# Redesigning a nanobody against holo-ACP synthase

The target is holo-ACP synthase from Pseudomonas aeruginosa, and the binder is a nanobody, a single-domain antibody.

Target sequence: MPESIIKGHGLDIVDVDEFATLFSGEKITFLSRYFTEKELSATPNDQRRFSRLAGRFAAKEATLKALMTAWGDGVSFTDVEILNHSTGAPWVRLHRKLDALAKDKGISEFHISISHTEKLAVASSIAISAS

Starting nanobody, with residues counted straight along the chain: QVQLQESGGGLVQAGDSLRLSCTTSGSIYRILEVGWFRQAPGEEREFGASILLDGRTEYADSVKGRFTISRDNAKNTVYLQMNSLKAEDTAVYYCAAAALTRNPKGPGYNYWGQGTQVTVSS

The predicted pose of the binder on its target:
């Protein structure tokens, strides 16, 4: 019987006001260091933009924790791309070295969840192997 | 409270090299970037170089090829190697961090060191 095996789990919490304060200046190039163009274009430029981006940031961190690795040495924030299915549910695309690392560890997918209040964004990421 | 401390400044002659260090300490939630800035007398503070958490680096045109930023995570230290120094490099050099903390001081580079003087005599 094929079974899915949990290979790792990560959780991250981001304070929305702190995130918005850090990223809210007229420094669009600062955002592009941490988010792909696709992520930025998929996030409406309204008053909730930074709470949504804080959630995606938390999901990137949670995913890295689930992989039991660290940023740097060829692993950047844009190598963890948080996208949405047509249903609105978030999902993860890995790139470059990080994609290769996940495959080497036998990880076939991630299950992520993002939730927030006005003050906090929380994300969970579970790394799953296919049996 | 995030604290940054610069060291390694001093008086050197044109053509010499110096290595600046920036050590971070305190209650650090998350440092995303560390940068070096400089301010010559009577001038605005200007960007010199930065290193991101993921290791990417950026340099101002005025220092490209002469300055190199690097990081030693084991020592919580970021370095600025300054080669082929010129009189116009004379300035106070500041280390700065863009950090997520429980009490952020503003956007971008929100934490700053006290600065270290670099003087290049001709």
């Amino acid at each position: 019987m094929p079974e899915s095996i949990i290979k790792g789990h990560g959780l991250d919490i981001v304070d929305v006001d702190e995130f918005a304060t850090l990223f809210s200046g007229e420094k669009i190039t600062f955002l592009s260091r941490y988010f792909t163009e696709k992520e930025l274009s998929a996030t409406p430029n309204d008053q909730r933009r930074f709470s949504r981006l804080a959630g995606r940031f938390a999901a990137k961190e949670a995913t890295l924790k689930a992989l039991m690795t660290a940023w740097g040495d060829g692993v950047s924030f844009t190598d963890v791309e948080i996208l949405n299915h047509s249903t609105g549910a978030p999902w993860v695309r890995l790139h470059r070295k990080l994609d290769a690392l996940a495959k080497d560890k036998g990880i076939s997918e991630f299950h992520i969840s993002i939730s927030h209040t006005e003050k906090l964004a929380v994300a969970s990421s579970i790394a799953i192997s296919a049996s | 409270q995030v604290q940054l401390q610069e060291s390694g400044g001093g008086l050197v002659q044109a053509g010499d090299s110096l290595r600046l260090s920036c050590t971070t300490s305190g209650s650090i939630y998350r440092i995303l970037e560390v940068g070096w800035f400089r301010q010559a007398p009577g001038e605005e503070r200007e960007f010199g170089a930065s290193i991101l958490l993921d290791g990417r680096t950026e340099y101002a045109d005025s220092v490209k090829g002469r300055f190199t930023i690097s990081r030693d995570n084991a020592k919580n230290t970021v370095y600025l190697q300054m080669n082929s120094l010129k009189a116009e490099d004379t300035a106070v050099y500041y280390c700065a961090a863009a950090a997520l903390t429980r009490n952020p001081k503003g956007p971008g580079y929100n934490y700053w060191g006290q600065g270290t003087q670099v003087t290049v005599s001709s």

Every structure and every binding effect described here comes from computation, and nothing has been measured in a laboratory.

**Trial 1.** With R56Q + L100E, both made on the starting design, the hold of the binder on the target is predicted to tighten, and the pair becomes the running best. R56, in the second binding loop (CDR2), packs on the target's R33 and hydrogen-bonds to its backbone; Q56 keeps only the hydrogen bond. L100, in the third loop (CDR3), leaves L22 and F57, and E100 packs on E18 instead, despite the like charge. Removing a positive charge beside R33 may help, but the two substitutions can't be separated.

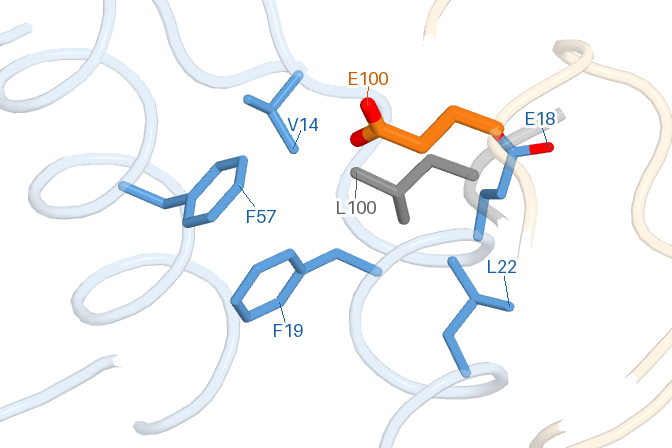
L100E beside the target's E18, L22 and F57, with the old side chain in gray, the new one in orange and the target's residues in blue. The close-ups each come from a single predicted structure, whose polar contacts are dashed; the description keeps to bonds found in a majority of the models.

Trial 2. Should the binder carry T57K + E58R on top of the running best, its affinity for the target is predicted to fall sharply, so neither is kept. Both residues sit in CDR2. T57 has no lasting contact with the target, while E58 forms a salt bridge with the target's R33. The modelled variant no longer settles into a dependable position, so there are no new contacts to compare. A likely reason is charge: the changes bring two positive side chains to the neighborhood of a positive R33, and one of them replaces its partner.

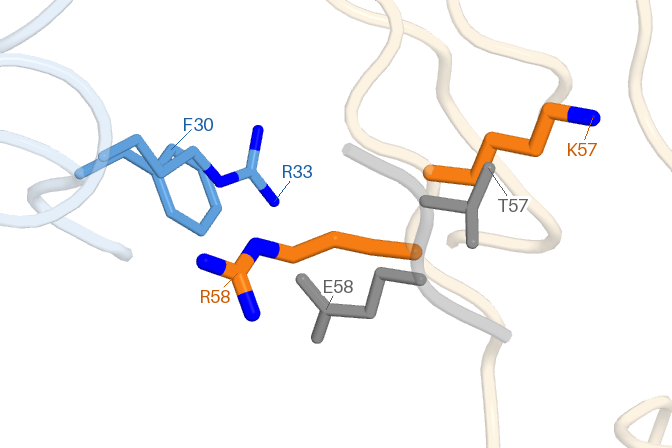
E58R and T57K near the target's F30 and R33.

Trial 3. Now, when it comes to S50D + R102L, binding to the target is predicted to get better, and both are carried forward in a new running best. S50, in CDR2, merely sits near the target's I28 and R33, whereas D50 forms salt bridges with K27 and R33. In CDR3, R102 gives up its side chain's hydrogen bond to the backbone of I13; L102 packs on I13 and D15 instead, and its own backbone still bonds to E18. Elsewhere, the binder's E33 loses its salt bridge with R33. The new negative charge between two positive residues probably contributes, though the pair was tried only together.

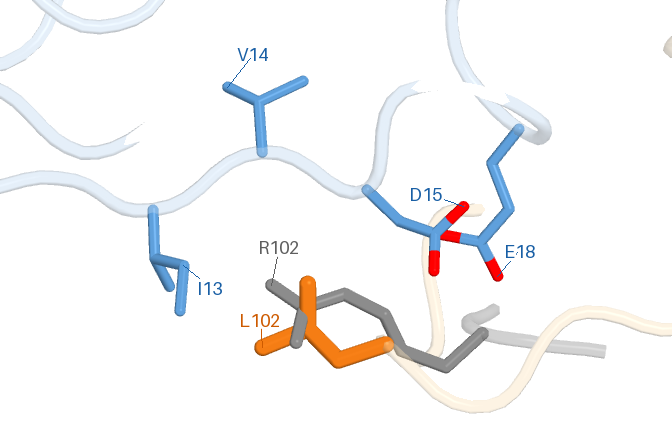
R102L against the target's I13, V14, D15 and E18.

Trial 4. E100Q + T101F is worth a look, because it is predicted to impair binding to the target, and the running best stays as it was. Both residues are in CDR3, next to the target's E18. Q100 removes the like charge there and packs on E18. F101 also packs on E18 and keeps its backbone hydrogen bond, but loses the one made by the threonine side chain. L102's backbone bond to E18 disappears too. The lost polar contacts may outweigh the relief of repulsion, since phenylalanine's side chain can't replace threonine's hydrogen bond.

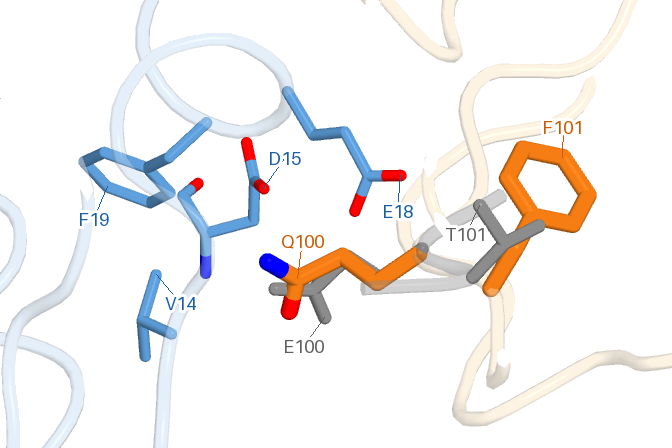
E100Q and T101F around the target's V14, D15, E18 and F19.

Trial 5. Under L32I + A99L, binding to the target is predicted to be far worse, and the running best is retained. L32, in the first binding loop (CDR1), packs on the target's L22 and F57. A99, in CDR3, lies close to E18 without a firm contact. The model finds no trustworthy placement for the variant. Leucine and isoleucine are alike in size and greasiness, and A99 does little at the surface, so the contacts don't explain so large a drop.

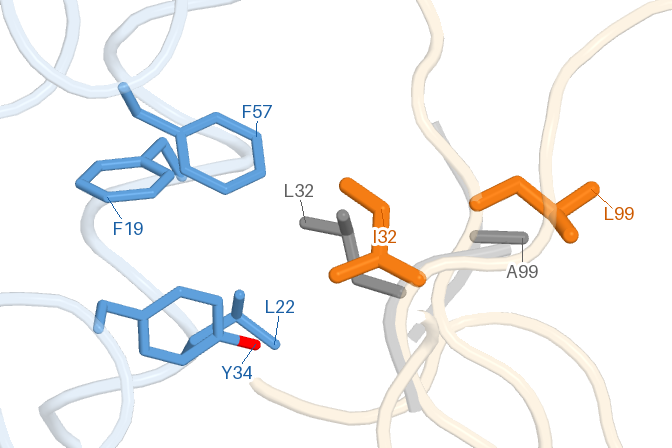
L32I and A99L near the target's F19, L22, Y34 and F57.

Trial 6. With L53H + G108R, the hold of the binder on the target is predicted to loosen greatly, and the running best doesn't change. L53, in CDR2, packs on the target's W71 and F77. G108, in CDR3, lies near T21 and G25. No reliable arrangement emerges for the variant. One plausible reason is that histidine is more polar than the leucine that met two aromatic residues, while arginine is far bulkier than glycine in a close-fitting spot; which matters more is unknown.

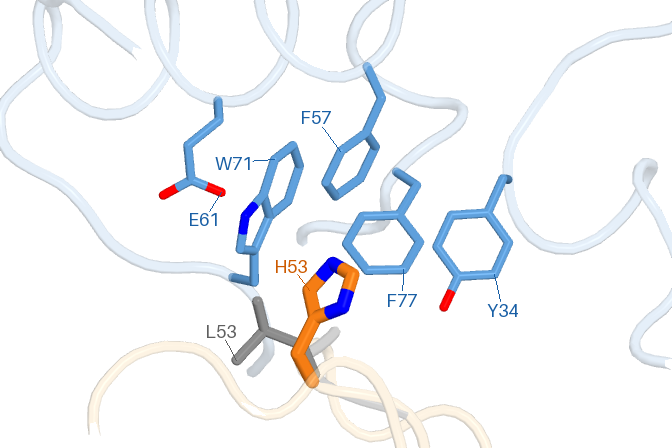
L53H, laid onto the earlier design's pose, near the target's W71 and F77.

Trial 7. Should the binder carry Y29F + P104I, its affinity for the target is predicted to fall a long way, so both are dropped. Y29, in CDR1, hydrogen-bonds to the target's D12 and to the backbone of I13; F29 makes no lasting contact. P104, in CDR3, packs on D15 and E18, but I104 only comes near E18. T101's backbone bond to E18 and F37's packing on K27 are lost as well. Phenylalanine lacks tyrosine's hydroxyl group, which would account for the missing hydrogen bonds at position 29.

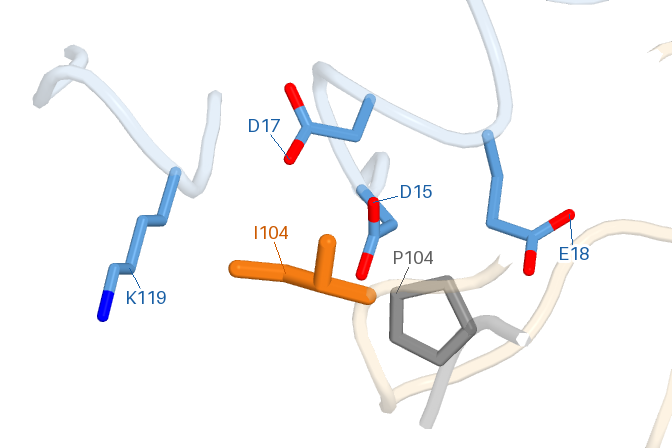
P104I near the target's D15, D17, E18 and K119.

Trial 8. Now, when it comes to R30P + L52D, binding to the target is predicted to get much worse, and the running best stands. R30, in CDR1, forms salt bridges with the target's D12 and E61, although the like-charged K65 is also close. L52, in CDR2, packs on R33, Y34 and F77. The variant has no dependable modelled position. Proline can't replace arginine's charge, and aspartate is a poor substitute for leucine against Y34 and F77, so either change could plausibly hurt.

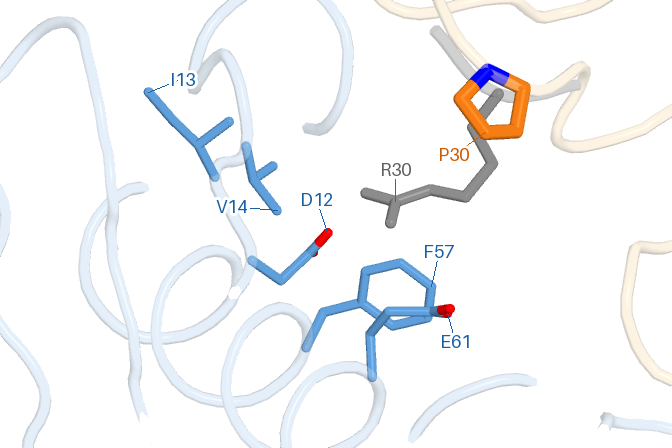
R30P, laid onto the earlier design's pose, near the target's D12 and E61.

Trial 9. D54N + G106T is worth a look, because it is predicted to impair binding to the target severely; the running best is kept. D54, in CDR2, packs on the target's W71, S76 and F77, and its side chain hydrogen-bonds to the backbone of F77. G106, in CDR3, sits close to T21. The model offers no credible pose for the pair. Asparagine is nearly the same size as aspartate and still polar, so the contacts alone don't explain the scale of the loss.

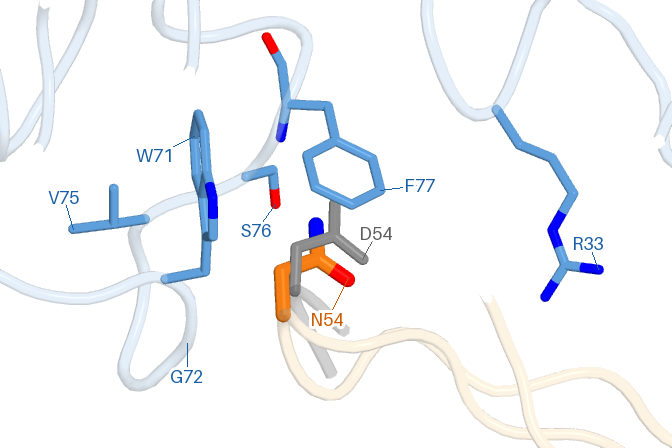
D54N, laid onto the earlier design's pose, near the target's W71, S76 and F77.

Trial 10. Under P104G + P107G, binding to the target is predicted to be better, and both substitutions join the running best. They lie in CDR3. P104 packs on the target's D15 and E18; G104 trades that for a backbone hydrogen bond to E18. Position 107 stays loosely placed near T21. Around them, G106 gains a backbone bond to E18, G108 gains one to T21, and L102 now also packs on V14. Glycine is smaller and more flexible than proline, which may let this loop follow the target more closely.

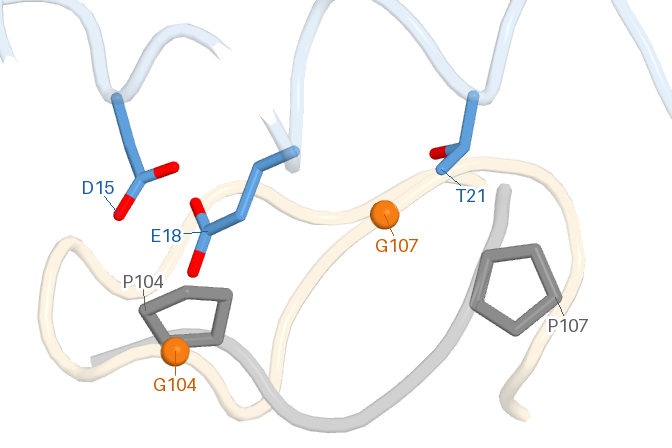
P104G and P107G beside the target's D15, E18 and T21.

Trial 11. With E33M + D50Q, the hold of the binder on the target is predicted to loosen dramatically, and the running best is unchanged. E33, in CDR1, packs on the target's L22 and T29 and hydrogen-bonds to T29 and Y34; M33 packs only on F30. D50, in CDR2, loses its salt bridges with K27 and R33, leaving Q50 merely near I28 and F30. The backbone bonds from G106 and G108 go too. Neither new side chain carries a negative charge, a likely handicap beside K27 and R33.

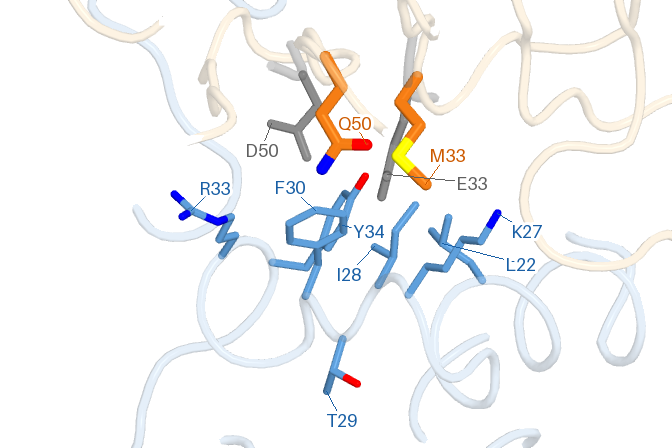
E33M and D50Q among the target's K27, T29, F30, R33 and Y34.

Trial 12. Should the binder carry R30V + L52I, its affinity for the target is predicted to fall steeply, so the running best remains. I52 keeps L52's packing on the target's R33, Y34 and F77. V30, however, makes no lasting contact where R30 had salt bridges with D12 and E61. The binder's E100 now lies near those same two acids, and Y29 loses its bond to D12. The contacts point toward the missing positive charge at position 30, though the pair wasn't split.

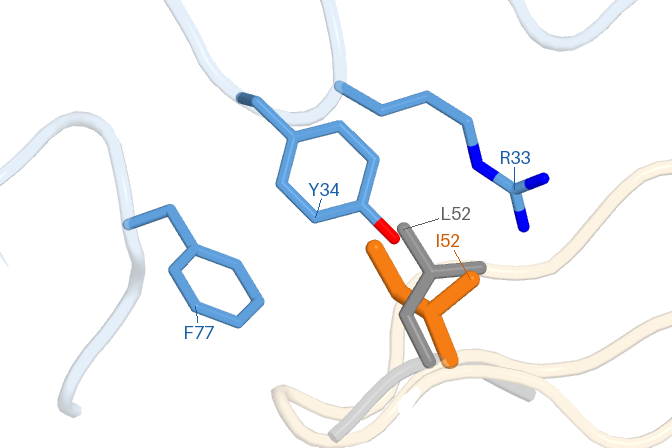
L52I against the target's R33, Y34 and F77.

Trial 13. Now, when it comes to L102G + G106P, binding to the target is predicted to get far worse, and neither is carried forward. Both residues are in CDR3. L102 packs on the target's I13, V14 and D15; G102 keeps the backbone hydrogen bond to E18 but has no side chain to pack. G106 has its own backbone bond to E18, which P106 loses, ending up only near T21. Lost greasy contact and a lost hydrogen bond are both reasonable suspects.

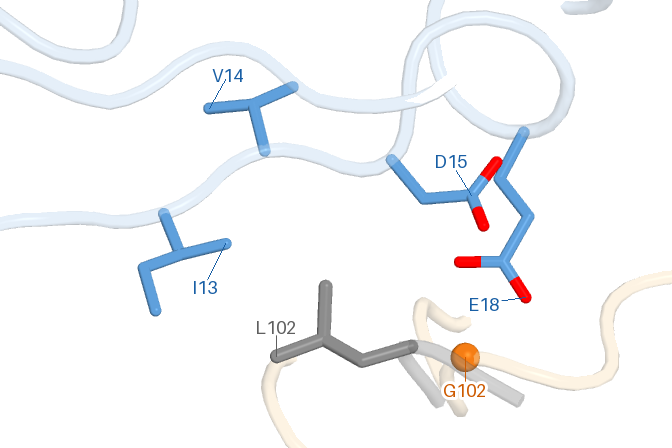
L102G near the target's I13, V14, D15 and E18.

Trial 14. L53W + G106K is worth a look, because it is predicted to impair binding to the target heavily, leaving the running best in place. W53 keeps the packing on the target's W71 and F77 and adds Y34. K106 gains a salt bridge with D12, packing on V14 and E61, and a backbone bond with D15. Yet the whole binder sits differently: R30 loses its salt bridge with D12, and Y29 its hydrogen bond there. The two bulkier side chains may force this shift, so new contacts come at the expense of old ones.

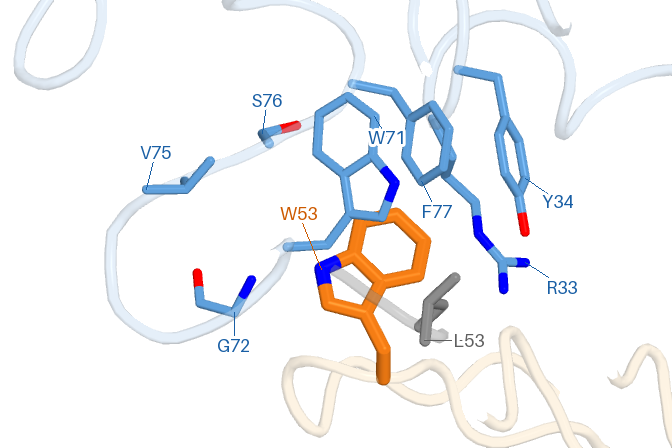
L53W near the target's Y34, W71 and F77.

Trial 15. Under E33H + D54T, binding to the target is predicted to be much worse, and the running best holds. H33 stays near the target's L22, T29 and Y34 but makes none of E33's firm contacts. T54 still packs on W71, S76 and F77, yet loses D54's hydrogen bond to the backbone of F77. Q56 also lets go of R33. Both substitutions remove an acidic side chain and its hydrogen bonding, which may be the common thread.

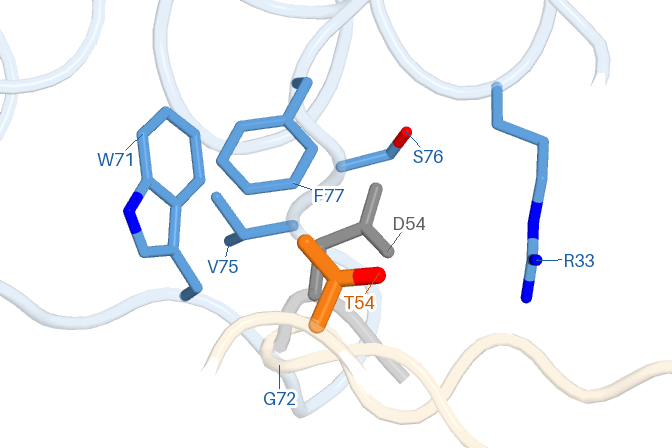
D54T near the target's W71, S76 and F77.

Trial 16. With Y29R + E58G, the hold of the binder on the target is predicted to loosen profoundly, and the running best is kept. Y29 hydrogen-bonds to the target's D12, but R29 finds no lasting partner. E58 packs on R33 and forms a salt bridge with it, while G58 only lies near F30 and R33. The binder shifts on the surface, and R30 loses its salt bridge with D12. Glycine has no charge to offer R33, a probable part of the loss.

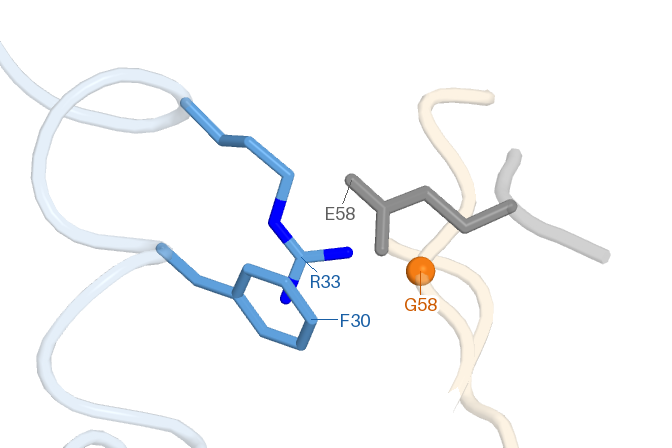
E58G near the target's F30 and R33.

Trial 17. Should the binder carry R30H + G104A, its affinity for the target is predicted to fall markedly, far below the running best, which stays. H30 only approaches the target's E61, without R30's salt bridges to D12 and E61. A104 stays near D15 and E18 but loses G104's backbone hydrogen bond to E18. Y29's bond to D12 and L53's packing on F77 also vanish. Histidine is shorter than arginine and less reliably charged, so it may serve the two acids poorly.

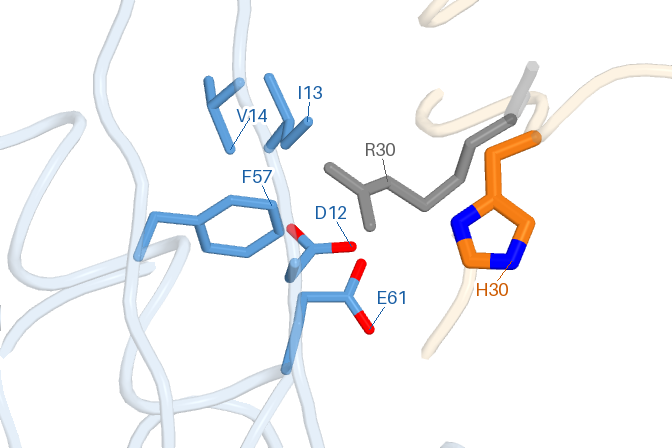
R30H near the target's D12 and E61.

Trial 18. Now, when it comes to R30S + N103I, binding to the target is predicted to get far worse, and the running best is again unchanged. S30 makes no lasting contact, so the salt bridges to the target's D12 and E61 are gone. N103, in CDR3, was only close to E18, and I103 loses even that. R45 gains a salt bridge with E26, but Y29 loses D12 and L53 loses F77. Serine is small and uncharged, which fits the loss around position 30.

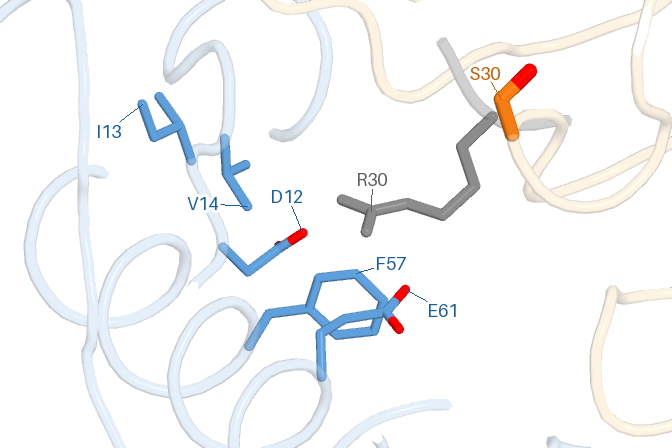
R30S near the target's D12 and E61.

The overall best is therefore the design from trial 10, which carries R56Q, L100E, S50D, R102L, P104G and P107G. It is predicted to bind far better than the starting nanobody.

Final nanobody: QVQLQESGGGLVQAGDSLRLSCTTSGSIYRILEVGWFRQAPGEEREFGADILLDGQTEYADSVKGRFTISRDNAKNTVYLQMNSLKAEDTAVYYCAAAAETLNGKGGGYNYWGQGTQVTVSS

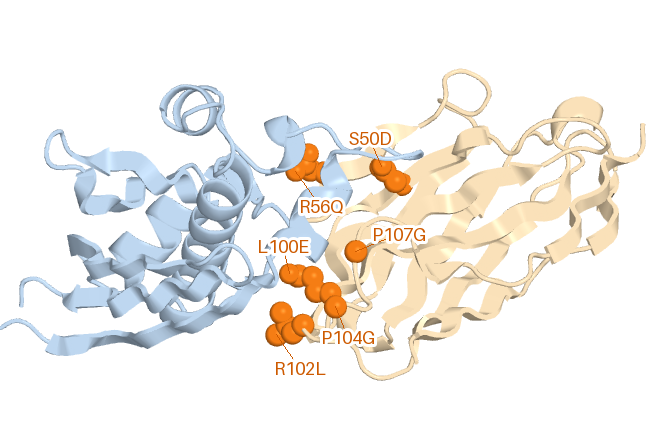
The whole final complex, with the target in pale blue, the binder in pale orange and the side chains that differ from the start as orange spheres.

What this target wants from a binder

The predictions favor a binder that matches charge to charge. Near the target's K27 and R33, they favor acids: D50 and E58 form salt bridges there, and E33 hydrogen-bonds nearby to T29 and Y34. Near D12 and E61, they favor arginine at position 30; proline, valine, histidine and serine all fare far worse, though each was tried with a partner. Y29 adds a hydrogen bond to D12, and neither phenylalanine nor arginine replaces it.

The greasy and aromatic parts of the surface suit leucine. L32 meets F19 and F57, L52 meets Y34 and F77, L53 meets W71 and F77, and L102 covers I13 and V14. Keeping the contacts isn't enough: L52I and L53W do so, yet their trials still fail in the predictions, perhaps because of their partners. D54, beside W71 and F77, is best left as aspartate.

Along E18 and T21, the predictions favor a slim CDR3 that bonds through its backbone. Glycine at 104 does better than proline did, in a paired change, while alanine there and threonine, proline or lysine at 106 all accompany large losses. T101 is also worth keeping for its side chain's bond to E18. E100 is less clear: it arrived in a favorable pair despite lying near E18, and no trial isolates it.

The things to avoid are positive charge facing R33, loss of the positive charge facing D12 and E61, and bulk in the glycine-rich stretch of CDR3. Because most substitutions were tested in pairs, these are leanings to test one at a time, not settled rules.